Q: What surface does this minibinder cover on its target, the TonB C-terminal domain-containing protein from Prevotella lacticifex?

Target: MDIAATGSLLYDDDHVEIQPSYPGGVDAFRSTLYKMLKESYTNIISETETIEVTIVIEKDGTASNINVDCRNKGWIPYVIKAIKAMPKWNPGLNSDYDPVRVKYEIGNIIG

Starting binder: SSEAMEYLLAFMLFWLDENRPELVAPYKNKDGTFTLSPSEKEKVKKQFAKLAKGKREEILAWFYDNYSEKIAKEIEKFLDELLKKYN

Predicted structure:
């Protein structure tokens, strides 16, 4: 099934012609997000903490459906707020070079 | 579920920290997380319910924008129960 066929359709990142991109790459995204959390919301983050992030990158490059998996649920709203305050992504493109919605696994932002 | 209530409590603390930080400052740890006893959790729920009165739709939009529909619906149920209880 070609999941690229509808405007509401959600692609996995390995099913697009051009993957979404962030200035400086995903490593820059992770490090910026970690820095924002340390400086804005907490003085100390345990190096053993895991904060796993998955987002939907919309056709306009905004982040939505921000899924945060972590032991301490108190982090979740702060992570979501921080991600929404970051610059937009370049959206993923299908084979016709039209913007599409892409589910993107950011992964763990600690470390 | 208990997970949905955990998400809602986390949001209530976050929301109060953003709008009325003095009300949650006593419970805030150095790492920015919160530690509350059961009685302190009930106090926060009451404070949130009173201060968030009339803001139901914008709070729900935040949950529906950022959580799965299944979880957001469970959170909505708990939020409505909370708002009714204290208002």
């Amino acid at each position: 099934m070609d999941i690229a066929a509808t405007g509401s359709l959600l692609y996995d990142d390995d099913h697009v012609e051009i993957q979404p991109s962030y200035p400086g790459g995903v490593d820059a995204f992770r490090s910026t997000l970690y820095k924002m959390l340390k400086e804005s919301y907490t003085n100390i983050i345990s190096e053993t903490e895991t904060i796993e992030v998955t987002i939907v990158i919309e056709k306009d490059g905004t982040a939505s459906n921000i899924n945060v998996d972590c032991r301490n649920k108190g982090w979740i709203p702060y992570v979501i707020k921080a991600i929404k305050a970051m610059p937009k992504w370049n959206p993923g493109l299908n084979s016709d070079y039209d913007p599409v919605r892409v589910k993107y696994e950011i992964g763990n932002i600690i470390g | 579920s208990s997970e949905a209530m955990e998400y809602l409590l986390a949001f209530m603390l976050f929301w109060l920290d953003e709008n009325r930080p003095e009300l949650v400052a006593p419970y805030k740890n150095k790492d920015g997380t919160f530690t509350l006893s059961p009685s302190e959790k009930e106090k926060v729920k009451k404070q949130f319910a009173k201060l968030a009165k009339g803001k139901r739709e914008e709070i729900l939009a935040w949950f529906y924008d950022n959580y799965s529909e299944k979880i957001a619906k469970e959170i909505e149920k708990f939020l409505d129960e909370l708002l009714k209880k204290y208002n």

A: It covers a helix and neighbouring loops, where the target's nonpolar Ile76, Pro77 and Ile80 lie beside Tyr78 and the positively charged Lys73 and Lys81. The binder meets them with its first and fourth helices, and also touches the target through a loop. Every structure here, and every verdict on binding, is computed rather than measured.

Q: Where does the binder change Asn66Lys land relative to the start?

A: Far below it in predicted binding. Asn66, in the fourth helix, rests against target Ile80, while the variant has no reliable placement. A long, positive side chain may suit this spot poorly, with target lysines nearby.

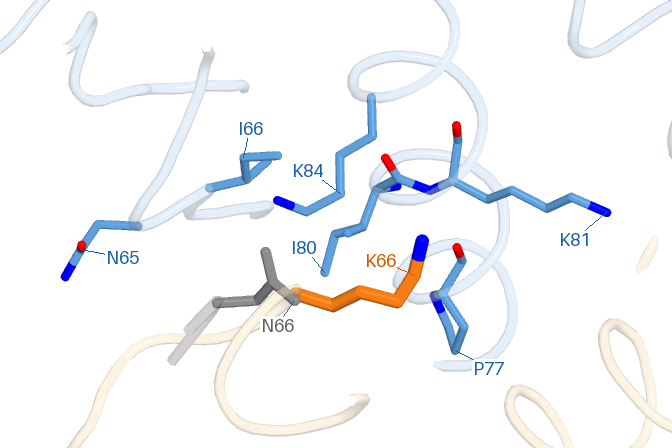
Asn66Lys overlaid on the earlier pose, with the old side chain gray, the new one orange and target residues, including Ile80 and Lys84, blue. Dashes in these pictures mark polar contacts in a single prediction; the description keeps to bonds found in a majority of the models.

Q: Does Ala10Ser improve binding?

A: No, a large regression is predicted. Ala10, in the first helix, touches target Pro77, and with serine the binder's position becomes uncertain. A hydroxyl may be costly in a snug, nonpolar contact.

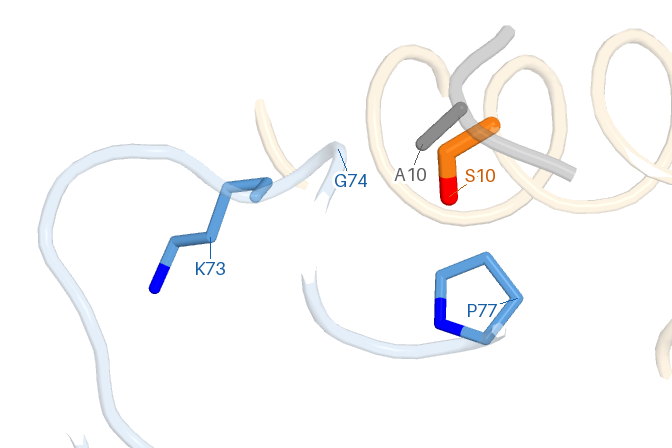
Ala10Ser beside target Lys73, Gly74 and Pro77.

Q: After Asp31Thr and Trp62Tyr, how well does it bind?

A: Better, by prediction, making this the current lead. In the binder's loop, Asp31 touches target Ile44 and makes a backbone hydrogen bond to Thr42; threonine only grazes target Tyr41 and Trp75. In the fourth helix, the smaller Tyr62 keeps tryptophan's contact with target Ile80 but loses Pro77.

Binder Asn66 gains a hydrogen bond to the backbone of target Ile66, while binder Asp65 loses its backbone-to-backbone bond with target Asn65. The helix may settle differently, but neither change can be credited alone.

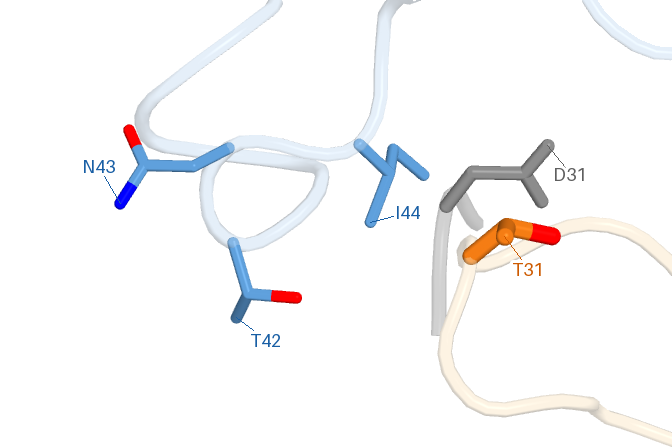
Asp31Thr near target Thr42, Asn43 and Ile44.

Q: Where do Pro26Lys and Asp65Glu land relative to the current lead?

A: Above it in the predictions, so both carry forward. Binder position 26, in the second helix, has no lasting target contact either way. Glu65 keeps aspartate's remaining backbone hydrogen bond to target Asn65 and its salt bridge to target Lys84. It also packs against that asparagine and bonds to its backbone. Extra reach plausibly helps, though this round doesn't separate the changes.

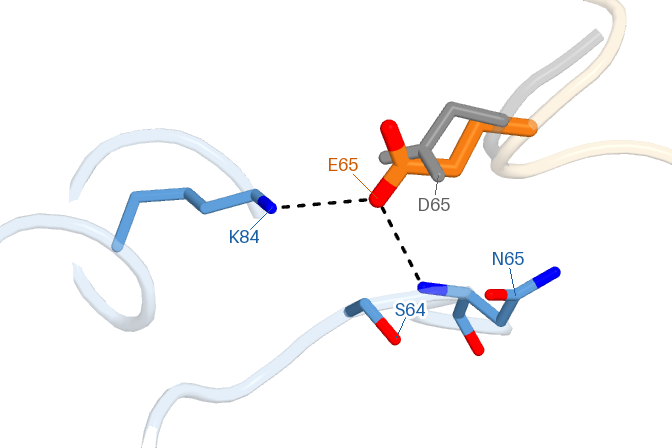
Asp65Glu with target Ser64, Asn65 and Lys84.

Q: Is Tyr7Asp with Glu65Asp an improvement?

A: No, modelled binding weakens. Tyr7, in the first helix, lies against target Lys73 and Ile76; aspartate forms a salt bridge with the lysine but leaves the isoleucine. Asp65 retains only the backbone hydrogen bond to target Asn65. Elsewhere, binder Tyr67 also leaves target Ile76, and new contacts from binder Glu3 and Tyr62 apparently don't compensate.

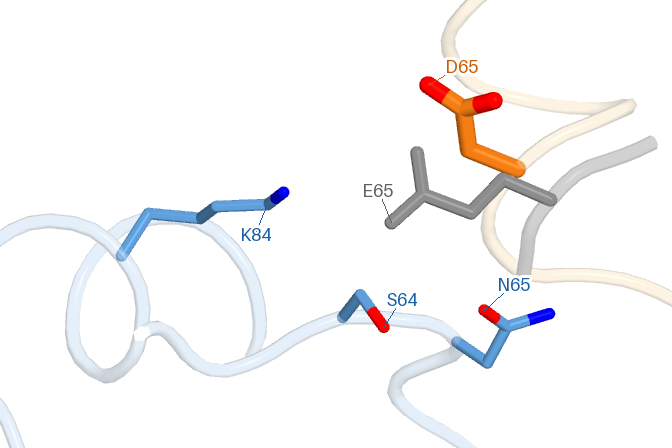
Glu65Asp with target Ser64, Asn65 and Lys84.

Q: How well does it bind after Glu6Met and Tyr62Pro?

A: Much less well, the predictions suggest. Glu6, in the first helix, merely brushes target Lys73, while Tyr62 meets target Ile80. No dependable complex emerges for the variant. Proline may disrupt the fourth helix as well as removing an aromatic contact, but methionine's share is unknown.

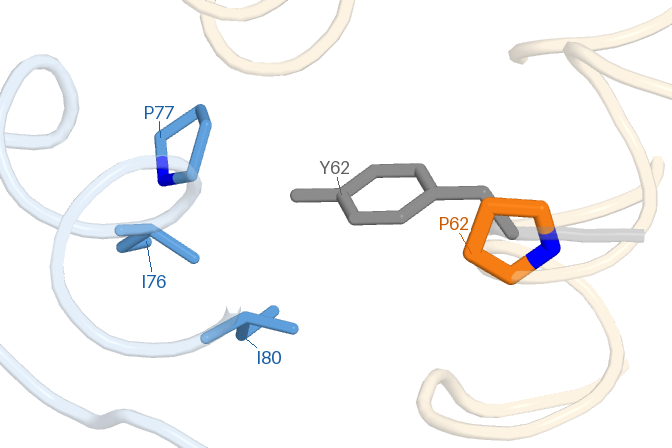
Tyr62Pro overlaid on the earlier pose, near target Ile76, Pro77 and Ile80.

Q: Where does Glu18Tyr with Asn66Phe rank?

A: Far below the current lead, as computed. Glu18, in the first helix, forms a salt bridge with target Lys81, and Asn66 bonds to the backbone of target Ile66. The variant's arrangement is unclear, but tyrosine lacks the charge and phenylalanine the polar amide, so either could hurt.

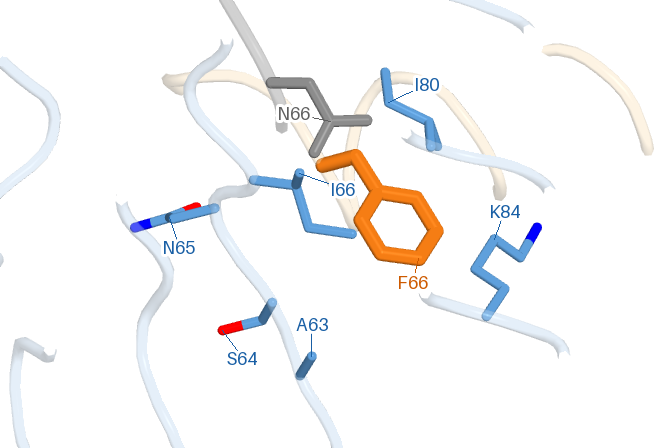
Asn66Phe among target Asn65, Ile66, Ile80 and Lys84.

Q: Does Gly32Ala help?

A: No, predicted binding falls sharply. This binder loop glycine only skims target Tyr41 and Thr42, so contacts don't explain why the variant has no convincing fit. The loop may need a backbone shape that glycine adopts more easily.

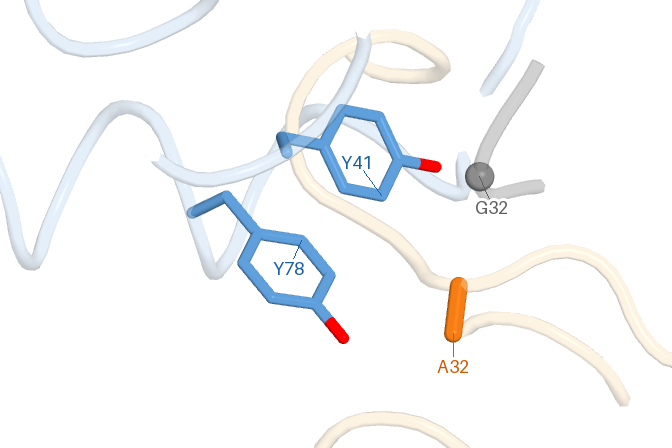
Gly32Ala overlaid on the earlier pose, near target Tyr41 and Tyr78.

Q: How does binding look after Phe14Met?

A: It is expected to be much weaker. Phe14, in the first helix, spans target Pro77, Tyr78 and Lys81; methionine misses the lysine. Binder Asp17 loses its hydrogen bond to target Tyr78, and binder Glu18 and Thr31 lose packing against target Lys81 and Ile44, respectively. Although contacts appear at binder Ala10, Asn66 and Tyr67, a flexible chain seems a poor substitute for the broad ring.

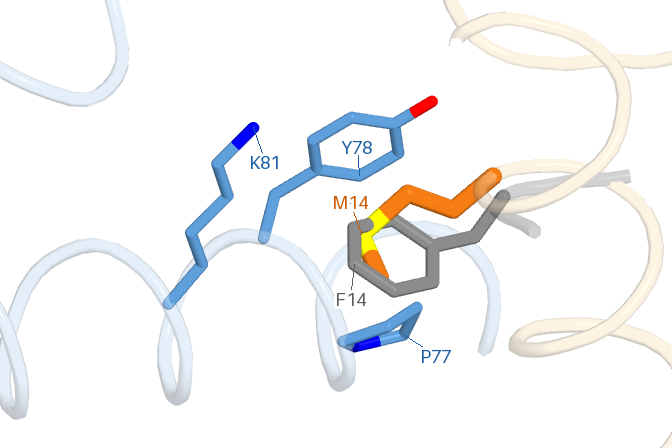
Phe14Met against target Pro77, Tyr78 and Lys81.

Q: Where do Glu6Leu and Ala10Arg leave the design?

A: Far below the current lead in predicted binding. Glu6 grazes target Lys73, and Ala10 now rests against that same lysine. The variant can't be placed with confidence. Arginine could crowd the site and repel the lysine, though losing the acid may also matter.

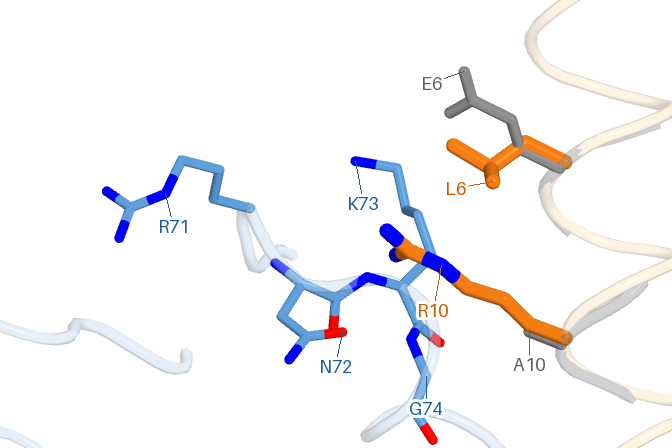
Ala10Arg and Glu6Leu overlaid on the earlier pose, near target Arg71, Asn72 and Lys73.

Q: Is Glu18Phe an improvement?

A: No, it is a large computed setback. Glu18 both packs and pairs its charge with target Lys81, whereas phenylalanine yields no trustworthy binding arrangement. As a lone change, it suggests that nonpolar bulk cannot replace the acid here.

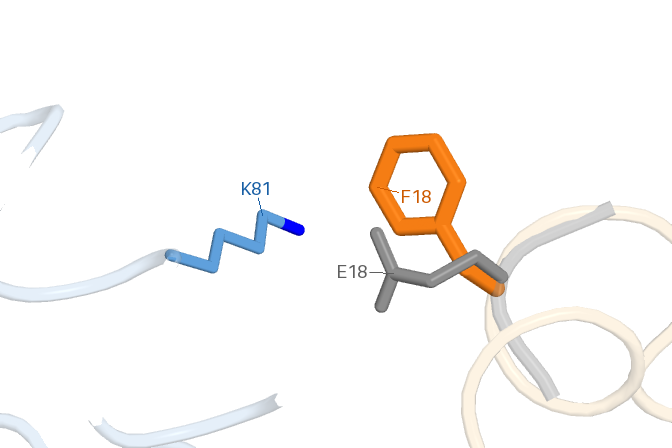
Glu18Phe overlaid on the earlier pose, beside target Lys81.

Q: After Glu6Trp and Phe14Ile, how well does it bind?

A: Far less well, by prediction. Glu6's light touch on target Lys73 and Phe14's broad contact with the target helix give way to an uncertain complex. Branched isoleucine probably can't cover what the ring does, although bulky tryptophan may contribute.

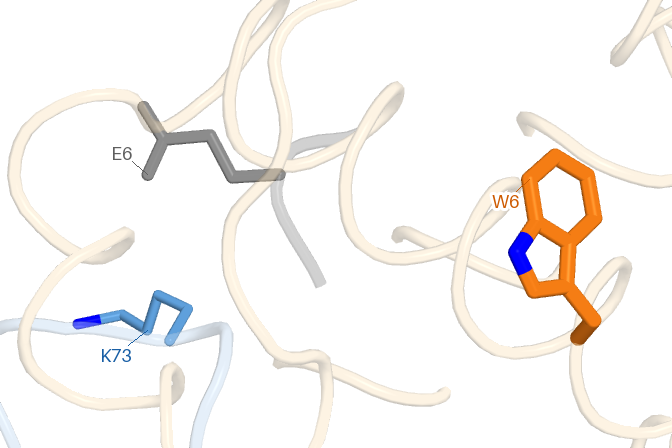
Glu6Trp overlaid on the earlier pose, beside target Lys73.

Q: Where does Phe14Ile land when paired with Glu65Met?

A: Far below the current lead, as modelled. The pair removes both the ring over target Pro77 and the acid facing target Lys84, and no clear docking results. Either loss could be responsible.

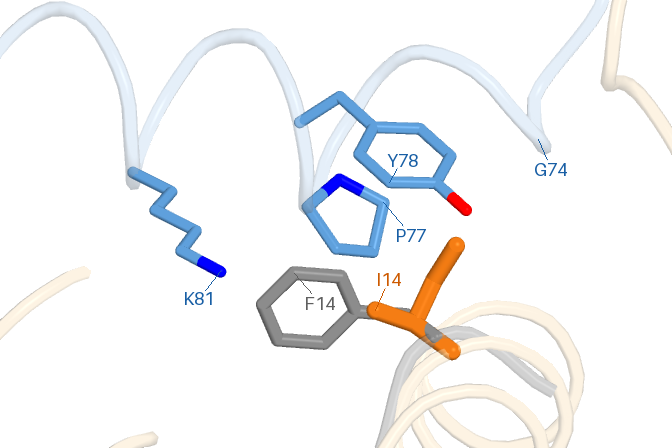
Phe14Ile near target Pro77, Tyr78 and Lys81.

Q: Do Gly32Pro and Tyr62Lys improve binding?

A: No, a steep decline is predicted. Gly32 lies at the fringe by target Tyr41, and Tyr62 covers target Ile80; the variant's contacts are unresolved. Proline may distort the loop, while lysine would bring charge to a nonpolar patch.

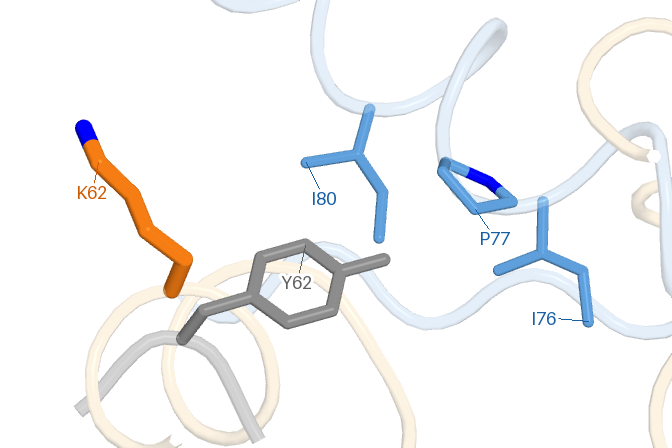
Tyr62Lys overlaid on the earlier pose, near target Ile76, Pro77 and Ile80.

Q: How well does it bind after Lys43Glu?

A: Better, according to the predictions, and this becomes the current lead. Neither side chain at this third-helix position steadily touches the target. Elsewhere, binder Glu6 gains a salt bridge to target Lys73, and binder Glu65 gains contact with target Ser64. A more negative binder may suit this lysine-rich surface, but no direct contact explains the gain.

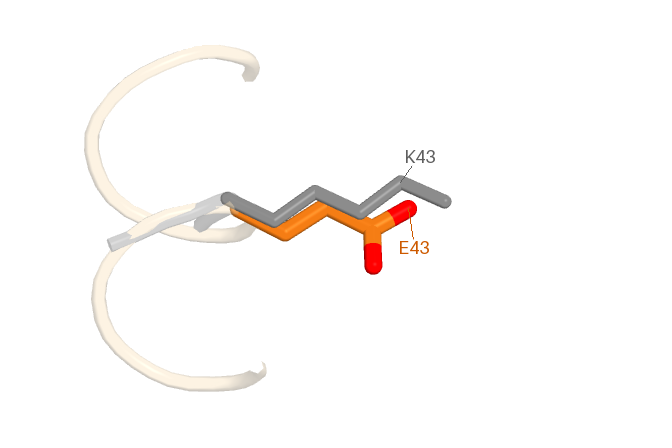
Lys43Glu, with no target residue close enough to draw.

Q: Where do Phe14Leu and Glu18Asp land?

A: Far below the current lead in computed binding. Both original residues touch target Lys81, and the variant has no reliable placement. Leucine stays nonpolar and aspartate stays acidic, so size and shape probably matter at one or both positions.

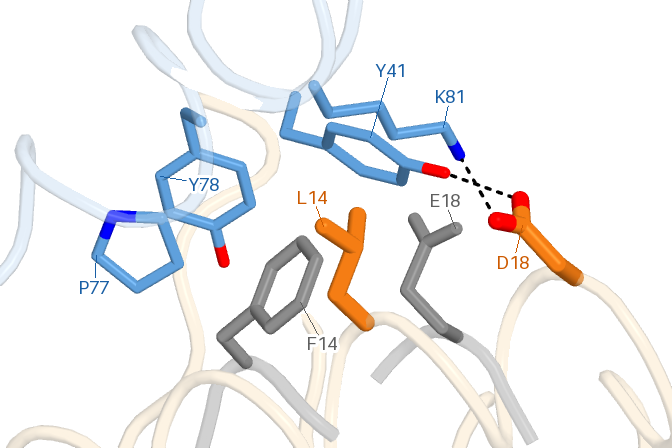
Phe14Leu and Glu18Asp near target Pro77, Tyr78 and Lys81.

Q: Is Glu65Asp alone an improvement?

A: No, predicted binding drops. Aspartate keeps a backbone hydrogen bond to target Asn65 but loses the other bond, the packing on target Ser64 and Asn65, and the salt bridge to target Lys84. Aspartate does make that bridge in an earlier design, so glutamate's advantage seems to be reaching all these partners at once.

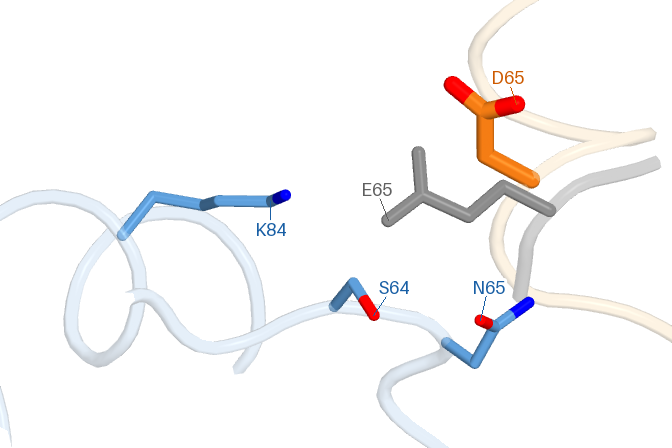
Glu65Asp beside target Ser64, Asn65 and Lys84.

Q: How does the binder fare after Asn66Arg?

A: It is expected to bind much less well. Asn66 nestles against target Ile66 and Ile80 and bonds to the former's backbone; arginine leaves the complex ill-defined. Like lysine and phenylalanine, it may be too large for a site suited to a compact amide.

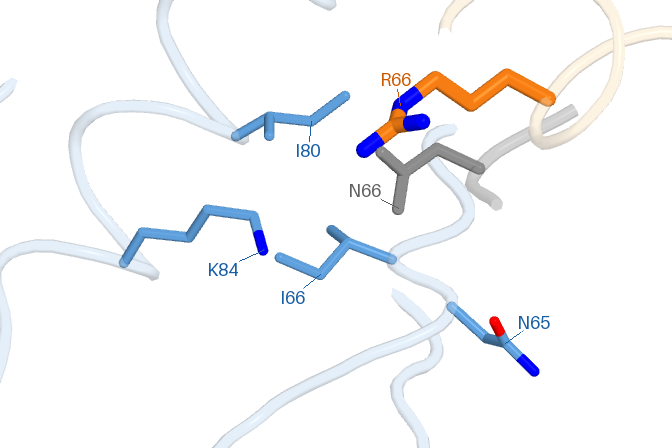
Asn66Arg among target Asn65, Ile66, Ile80 and Lys84.

Q: Which design comes out best overall?

A: The one carrying Pro26Lys, Asp31Thr, Lys43Glu, Trp62Tyr and Asp65Glu. Its predicted binding is far better than the start's, and its interface is modelled with confidence.

Final binder: SSEAMEYLLAFMLFWLDENRPELVAKYKNKTGTFTLSPSEKEEVKKQFAKLAKGKREEILAYFYENYSEKIAKEIEKFLDELLKKYN

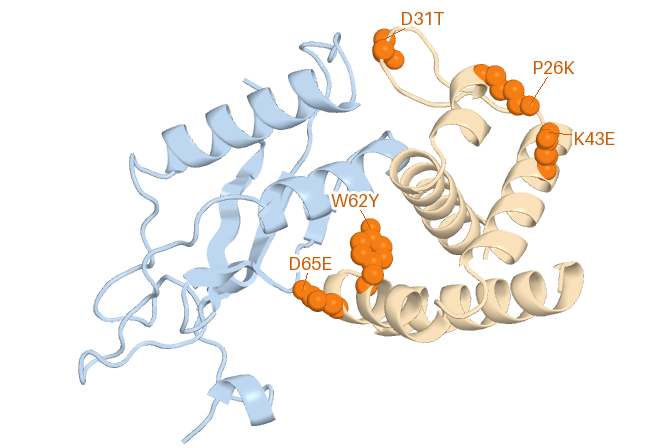
The final complex, with the target pale blue, the binder pale orange and side chains that differ from the start as orange spheres.

Q: What does this target want from a binder?

A: The predictions favor aromatic packing bordered by acids. Binder Phe14 covers target Pro77, Tyr78 and Lys81, binder Tyr62 meets target Ile80, and binder Tyr7 and Tyr67 meet target Ile76. Around them, binder Glu6, Glu18 and Glu65 pair with target Lys73, Lys81 and Lys84, respectively. Binder Asp17 and Asn66 supply hydrogen bonds to target Tyr78 and the Ile66 backbone, while binder Thr31 rests on target Ile44.

On the binder, they favor keeping Ala10 small and nonpolar, Gly32 flexible and Asn66 compact. Single changes argue against replacing the ring at 14 with methionine, trading the acid at 18 for a ring, shortening Glu65, or putting a long, positive side chain at 66. Proline or lysine at 62 also looks unfavorable, though that evidence comes only from paired changes.